Substitutions in a minibinder against a Bacteroidota Aha1-like domain

The binder covers a largely helical surface of an Activator of Hsp90 ATPase homologue 1/2-like C-terminal domain-containing protein from Bacteroidota, together with neighbouring loops. All structures and binding outcomes described here come from computational prediction and have not been measured.

Target sequence: MQPYNWNQFVLRVPVNANTKSIYDAWTTTEGIESWFLRKAVYTSPANRVRSELEPVQPGDKYVWLWHGYDDTFAEKGKIIACNEEDFFQFEFSGGCIVTVNVKSEQGENICELVQDMTPPDEKDKQFFFIECQKGWTFYLTNLKSVLETGYDLRNKNVDIPKVVTA

Starting binder, 88 residues: DKEDEKKEELIDDLVDIMLYAYELYKKGSKAAELLFFAAFQLYKLVETYFKETGNEDFLKKLYEVFDKKFGENGFEEYYNKYFKKSSQ

Here is the predicted structure of the unmutated complex.
Amino acid sequence: MQPYNWNQFVLRVPVNANTKSIYDAWTTTEGIESWFLRKAVYTSPANRVRSELEPVQPGDKYVWLWHGYDDTFAEKGKIIACNEEDFFQFEFSGGCIVTVNVKSEQGENICELVQDMTPPDEKDKQFFFIECQKGWTFYLTNLKSVLETGYDLRNKNVDIPKVVTA
Amino acid sequence: DKEDEKKEELIDDLVDIMLYAYELYKKGSKAAELLFFAAFQLYKLVETYFKETGNEDFLKKLYEVFDKKFGENGFEEYYNKYFKKSSQ
Repeated sequence: MQPYNWNQFVLRVPVNANTKSIYDAWTTTEGIESWFLRKAVYTSPANRVRSELEPVQPGDKYVWLWHGYDDTFAEKGKIIACNEEDFFQFEFSGGCIVTVNVKSEQGENICELVQDMTPPDEKDKQFFFIECQKGWTFYLTNLKSVLETGYDLRNKNVDIPKVVTA
Repeated sequence: DKEDEKKEELIDDLVDIMLYAYELYKKGSKAAELLFFAAFQLYKLVETYFKETGNEDFLKKLYEVFDKKFGENGFEEYYNKYFKKSSQ
């Protein structure tokens, strides 16, 4: 009997959309804003801001802002790796590594997300794990909703706090 | 206790997600079923957390809150009743 693994979680969501659409939803500014972020700013290592349909590249820095929060609540990190097809990897939440793979399995396209944890405080490790997985579960459900139906589940009204977001 | 407040917040968040999914269901949204499924997965995660960390009082509270909100036998029977995704 092994203890629960609080160092990594895996989420898998079938999405009835082609693999390019799923990949672009992660790797372009326009794509990621359609389901995940209010605003994404990607900046190349040469300090040039990527245009909205321009794919991210390894070494890009990001600033991410969410609906329901003002600009002082921002996530910042780097794009670690991507292959322009089905693999996308980035730093997240103070040193966690998130790896996204777009897969085809038995006629279904799957968005798979793996997060390797680096908790901000060892004492809060399990809460941080749960908060991350809670957020990703909601947003991956929204990715499926937006790509399959066009319906966006996110709260976009900053005047209604503490609704279902991350 | 601040740790206890965080644990109560986990339970409250699960209830809020379920209620939101039900509101979407009443409006005929195609996304309701997906959000109910996601809420079920999160419920199992929080249940596992309370079991693995020895939080028996909060585990009992999780079951009690869901029984009160969604009826005896909890979340799974509520999901089956309204979304019919389990085998019959």

Two binder helices form most of the starting interface. In helix 1, K6 and L10 rest against target F127, K6 and D13 form salt bridges with target D124 and K134 respectively, and Y20 hydrogen-bonds to the backbone of target L153. In helix 2, L35 meets target F138, L42 meets K134 and T137, and L45 and Y49 both lie against I130. Each variant is built on the running best and compared with it, beginning with the starting design.

(1) Carrying L35T/L42N, the binder probably binds no differently from the running best. In helix 2, L35 lies against target F138, whereas the smaller threonine only grazes T141. N42 keeps the leucine's contact with target K134, loses T137 and adds a hydrogen bond to the backbone of I130. That bond may offset lost nonpolar contact, although the two effects cannot be separated. Neither substitution is kept.

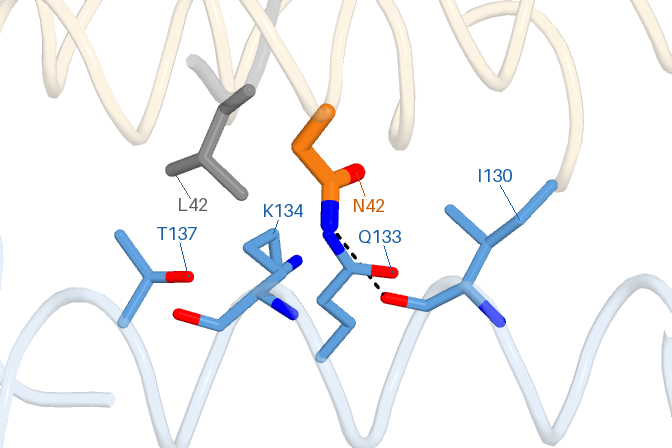
Binder substitution L42N near target I130, Q133, K134 and T137, with the old side chain gray, the new one orange and target residues blue. Only one of the repeated predictions is pictured each time, with dashes for its possible hydrogen bonds; the text goes by what most predictions agree on, which may be fewer bonds.

(2) For variant S29P, predicted affinity is similar to that of the running best. S29, in the loop between helices 1 and 2, only brushes target Y151, and proline makes no consistent contact. The loop appears to accept the more rigid residue, with little to lose at the interface. Serine stays.

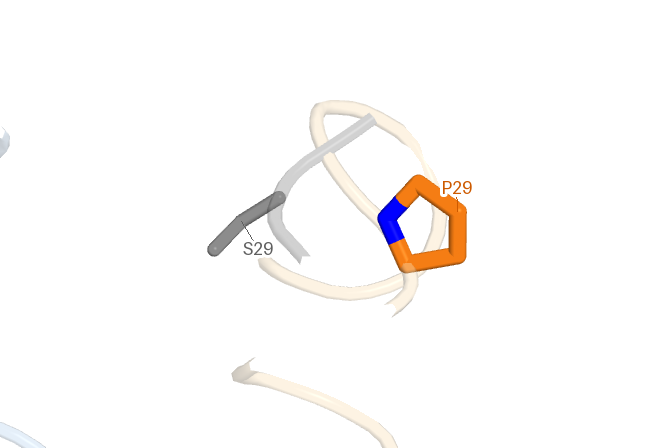
S29P, with the old binder superimposed on the new pose and no target residue near enough to be drawn.

(3) The binder is changed by A31F, with no net effect on predicted binding. A31, early in helix 2, contacts target L153, while the phenyl ring lies against K144 and S145 instead. Contacts shift elsewhere too: binder I17 and V46 gain them, and L24 and L34 lose them. The larger side chain seems to trade one set of contacts for another, and it is not kept.

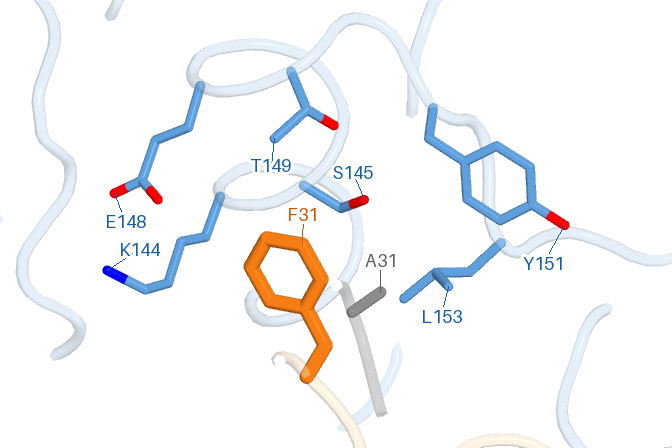
A31F with target K144, S145, E148, T149, Y151 and L153.

(4) With D13E, the binder is expected to bind about as well as the running best. Either acid at this helix 1 position forms a salt bridge with target K134 while lying near the like-charged E131. The extra methylene preserves both the attraction and the repulsion, which plausibly explains the result. Aspartate stays.

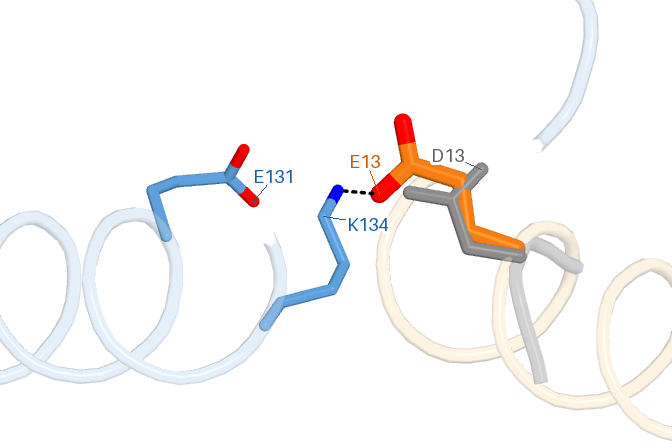
D13E with target E131 and K134.

(5) Variant D16N/Q41E has higher predicted affinity than the running best. In helix 1, D16 only grazes target K162 and V164, and N16 only V164. Neither glutamine nor glutamate at position 41, in helix 2, holds a contact with the target. Elsewhere, binder D13 and I17 settle against target K134, while L24, L34 and L45 each give up a contact. The contacts do not clearly explain the gain. Both substitutions enter the new running best.

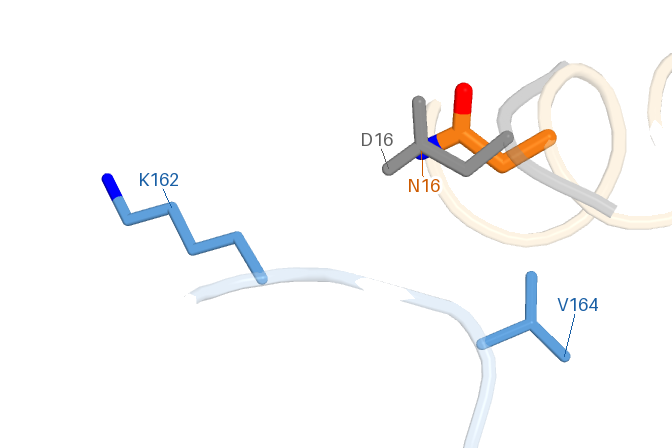
D16N with target K162 and V164.

(6) The binder is changed by N16D, and computed binding stays about the same. The restored aspartate rests against target V163, where asparagine only brushes V164. Because this reversal leaves Q41E in place, it suggests that the preceding gain owes more to Q41E, presumably through an indirect effect. The running best retains N16.

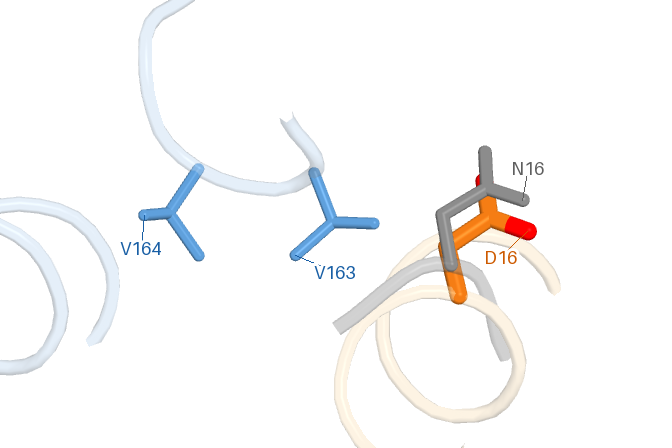
N16D with target V163 and V164.

(7) Carrying A31Y, the binder is probably weaker than the running best. Alanine here makes only marginal contact with target T141, whereas tyrosine lies against K144, S145 and T149 and hydrogen-bonds to E148. Additional contacts therefore do not guarantee a better prediction. Phenylalanine was neutral, albeit in an earlier background, so the cost may lie in accommodating the hydroxyl rather than in ring size alone. Alanine stays.

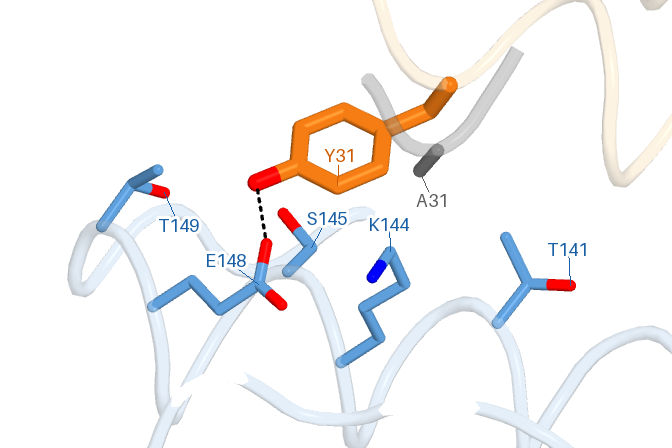
A31Y with target T141, K144, S145, E148 and T149.

(8) Variant K6I/L42G has far lower predicted affinity than the running best. Isoleucine at position 6 in helix 1 preserves the contact with target F127. Glycine at position 42 gives up the leucine's contacts with target Q133, K134 and T137, and binder L45 loses I130. Glycine also tends to destabilize helices, making L42G the likelier cause, although this pair does not isolate it. Both are discarded.

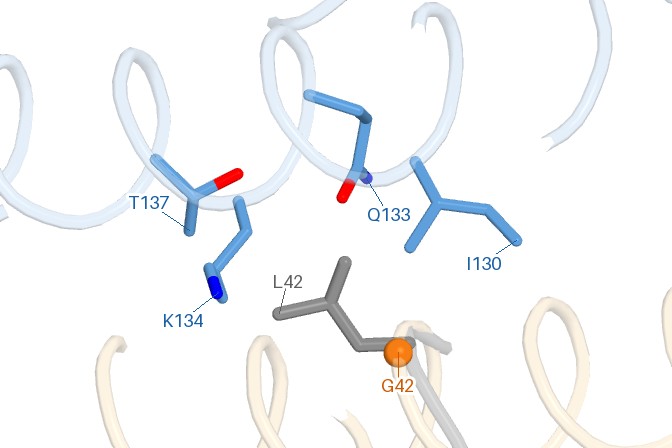
L42G with target I130, Q133, K134 and T137.

(9) The binder is changed by L42A, and a large loss of predicted binding follows. Alanine scarcely reaches target Q133, whereas leucine spans Q133, K134 and T137. New contacts from binder L34, L35 and L45 do not compensate. Since alanine favors helices, the missing side-chain volume is the probable cause. This fits the loss with glycine and the tolerance of the variant containing asparagine, which is nearer leucine in size and still reaches the target. Leucine stays.

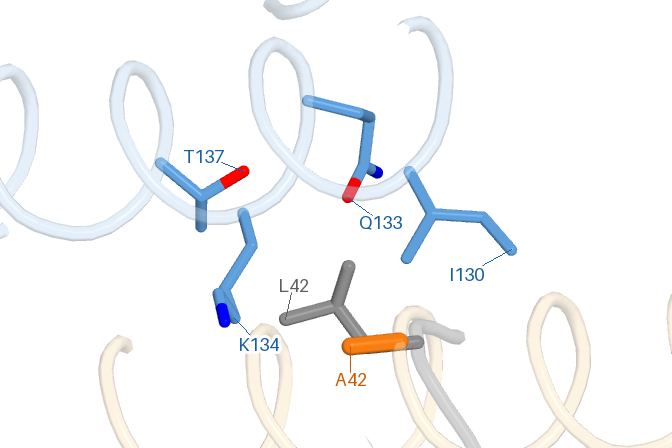
L42A with target I130, Q133, K134 and T137.

(10) With L45Y, the binder is expected to be weaker than the running best. L45, in helix 2, sits against a nonpolar patch formed by target Y4, W6, F129 and I130. Tyrosine retains these contacts and adds Q133, but binder Y49 loses target W6, and binder E52 and Y20 lose hydrogen bonds to the backbone of target Y4 and L153 respectively. The ring may be too bulky to fit without shifting its neighbours. It is not kept.

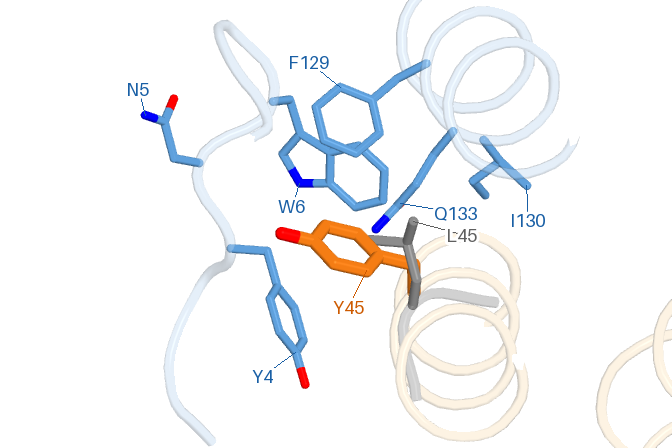
L45Y with target Y4, N5, W6, F129, I130 and Q133.

(11) For variant A38N, predicted affinity is higher than that of the running best. Both alanine and asparagine at this helix 2 position lie against target T137, and binder Y20 loses its hydrogen bond to the backbone of target L153. A somewhat larger, polar side chain may suit the threonine, but no new hydrogen bond appears and the contacts leave the gain unexplained. A38N joins the running best.

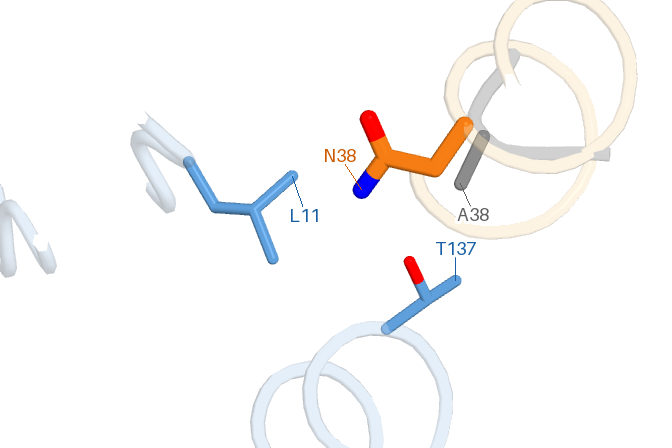
A38N with target L11 and T137.

(12) The binder is changed by L10F/A31N, and predicted binding is severely impaired. Beforehand, L10 in helix 1 lies against target F127 and I130, and A31 lightly touches T141, K144 and S145. The variant yields no reliable bound structure, so its contacts cannot be interpreted. Crowding by phenylalanine and weakening of helix 2 by asparagine are both possible, and neither can be singled out. Both substitutions are discarded.

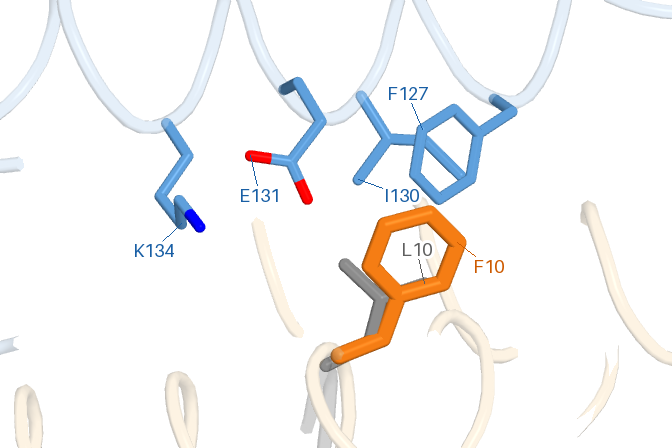
L10F with target F127, I130, E131 and K134.

(13) Carrying Y20L, the binder is probably stronger than the running best. By this stage Y20, in helix 1, only skims target F138 and L153, whereas leucine sits against F138. Binder A31 gains target K144 and Y49 gains F127, while N38 loses T137. A compact aliphatic side chain plausibly fits the target's phenyl ring better than a tyrosine that no longer makes its hydrogen bond. Y20L is carried forward.

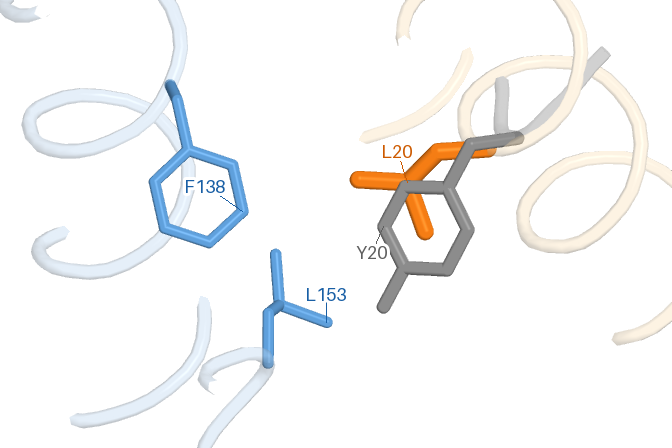
Y20L with target F138 and L153.

(14) Variant L35N/L45T has much lower predicted affinity than the running best. L35 rests on target T141, whereas asparagine only brushes V13 and K144. T45 retains the contacts with target W6, F129 and I130 and adds hydrogen bonds to Y4 and Q133. Those bonds may not repay the cost of burying a polar group in a nonpolar patch, and both new residues favor helices less than leucine does. The loss cannot be assigned to either alone, and neither is kept.

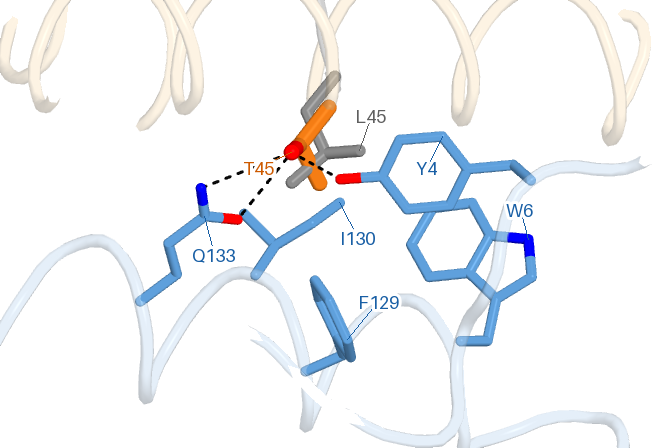
L45T with target Y4, W6, F129, I130 and Q133.

(15) The binder is changed by L10I, and predicted binding weakens. Isoleucine contacts the same target residues as leucine, F127 and I130, but binder V46 loses I130. With size and hydrophobicity unchanged, branching nearer the backbone may disturb the local fit or the helix. Leucine stays.

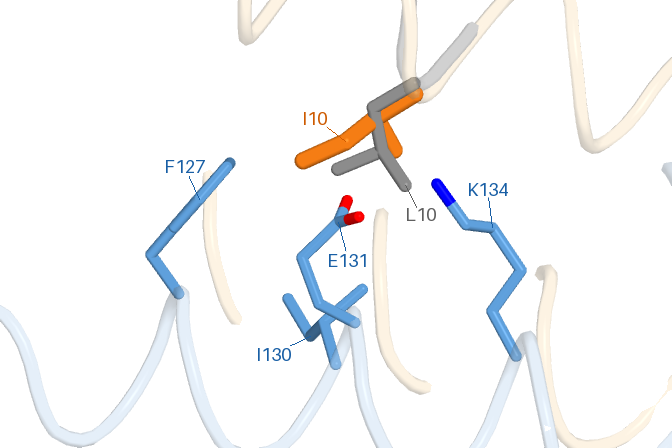
L10I with target F127, I130, E131 and K134.

The best design overall is variant 13, which carries D16N/Y20L/A38N/Q41E. It is predicted to bind far better than the starting design, with a confidently modelled interface.

Final sequence: DKEDEKKEELIDDLVNIMLLAYELYKKGSKAAELLFFNAFELYKLVETYFKETGNEDFLKKLYEVFDKKFGENGFEEYYNKYFKKSSQ

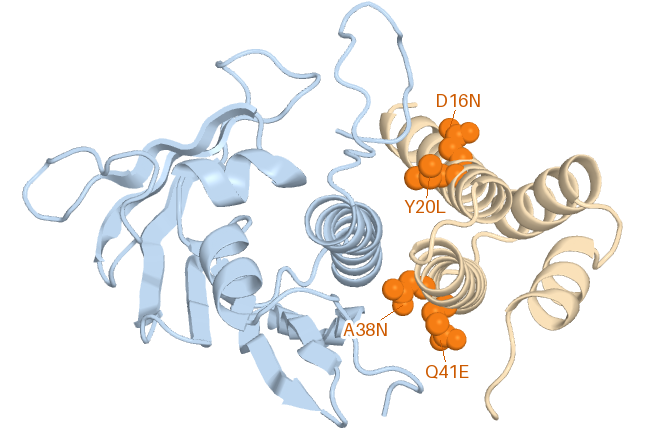
The whole final complex, with the target pale blue, the binder pale orange and side chains that differ from the start as orange spheres.

The predictions favor a binder that covers this target's helical surface with closely fitting, mostly aliphatic side chains. Leucine is preferred at binder position 10 against target F127 and I130, at 20 against F138, at 42 against Q133 and K134, and at 45 against W6, F129 and I130. Binder V46 and Y49 add to the cover over target I130, and L35 rests on T141. Polar contacts complete the interface: an acid at position 13, either aspartate or glutamate, pairs with target K134, while K27 hydrogen-bonds to target Y151 and E52 to W6 and Q126. Asparagine at 38 and probably glutamate at 41 are also favored, although neither holds a target contact in the final model.

The predictions disfavor very small residues at binder position 42, isoleucine at 10, and tyrosine at 31 or 45. L10F/A31N and L35N/L45T are also best avoided, though they are tested only as pairs. On this surface, side-chain fit appears to matter more than added contacts or hydrogen bonds.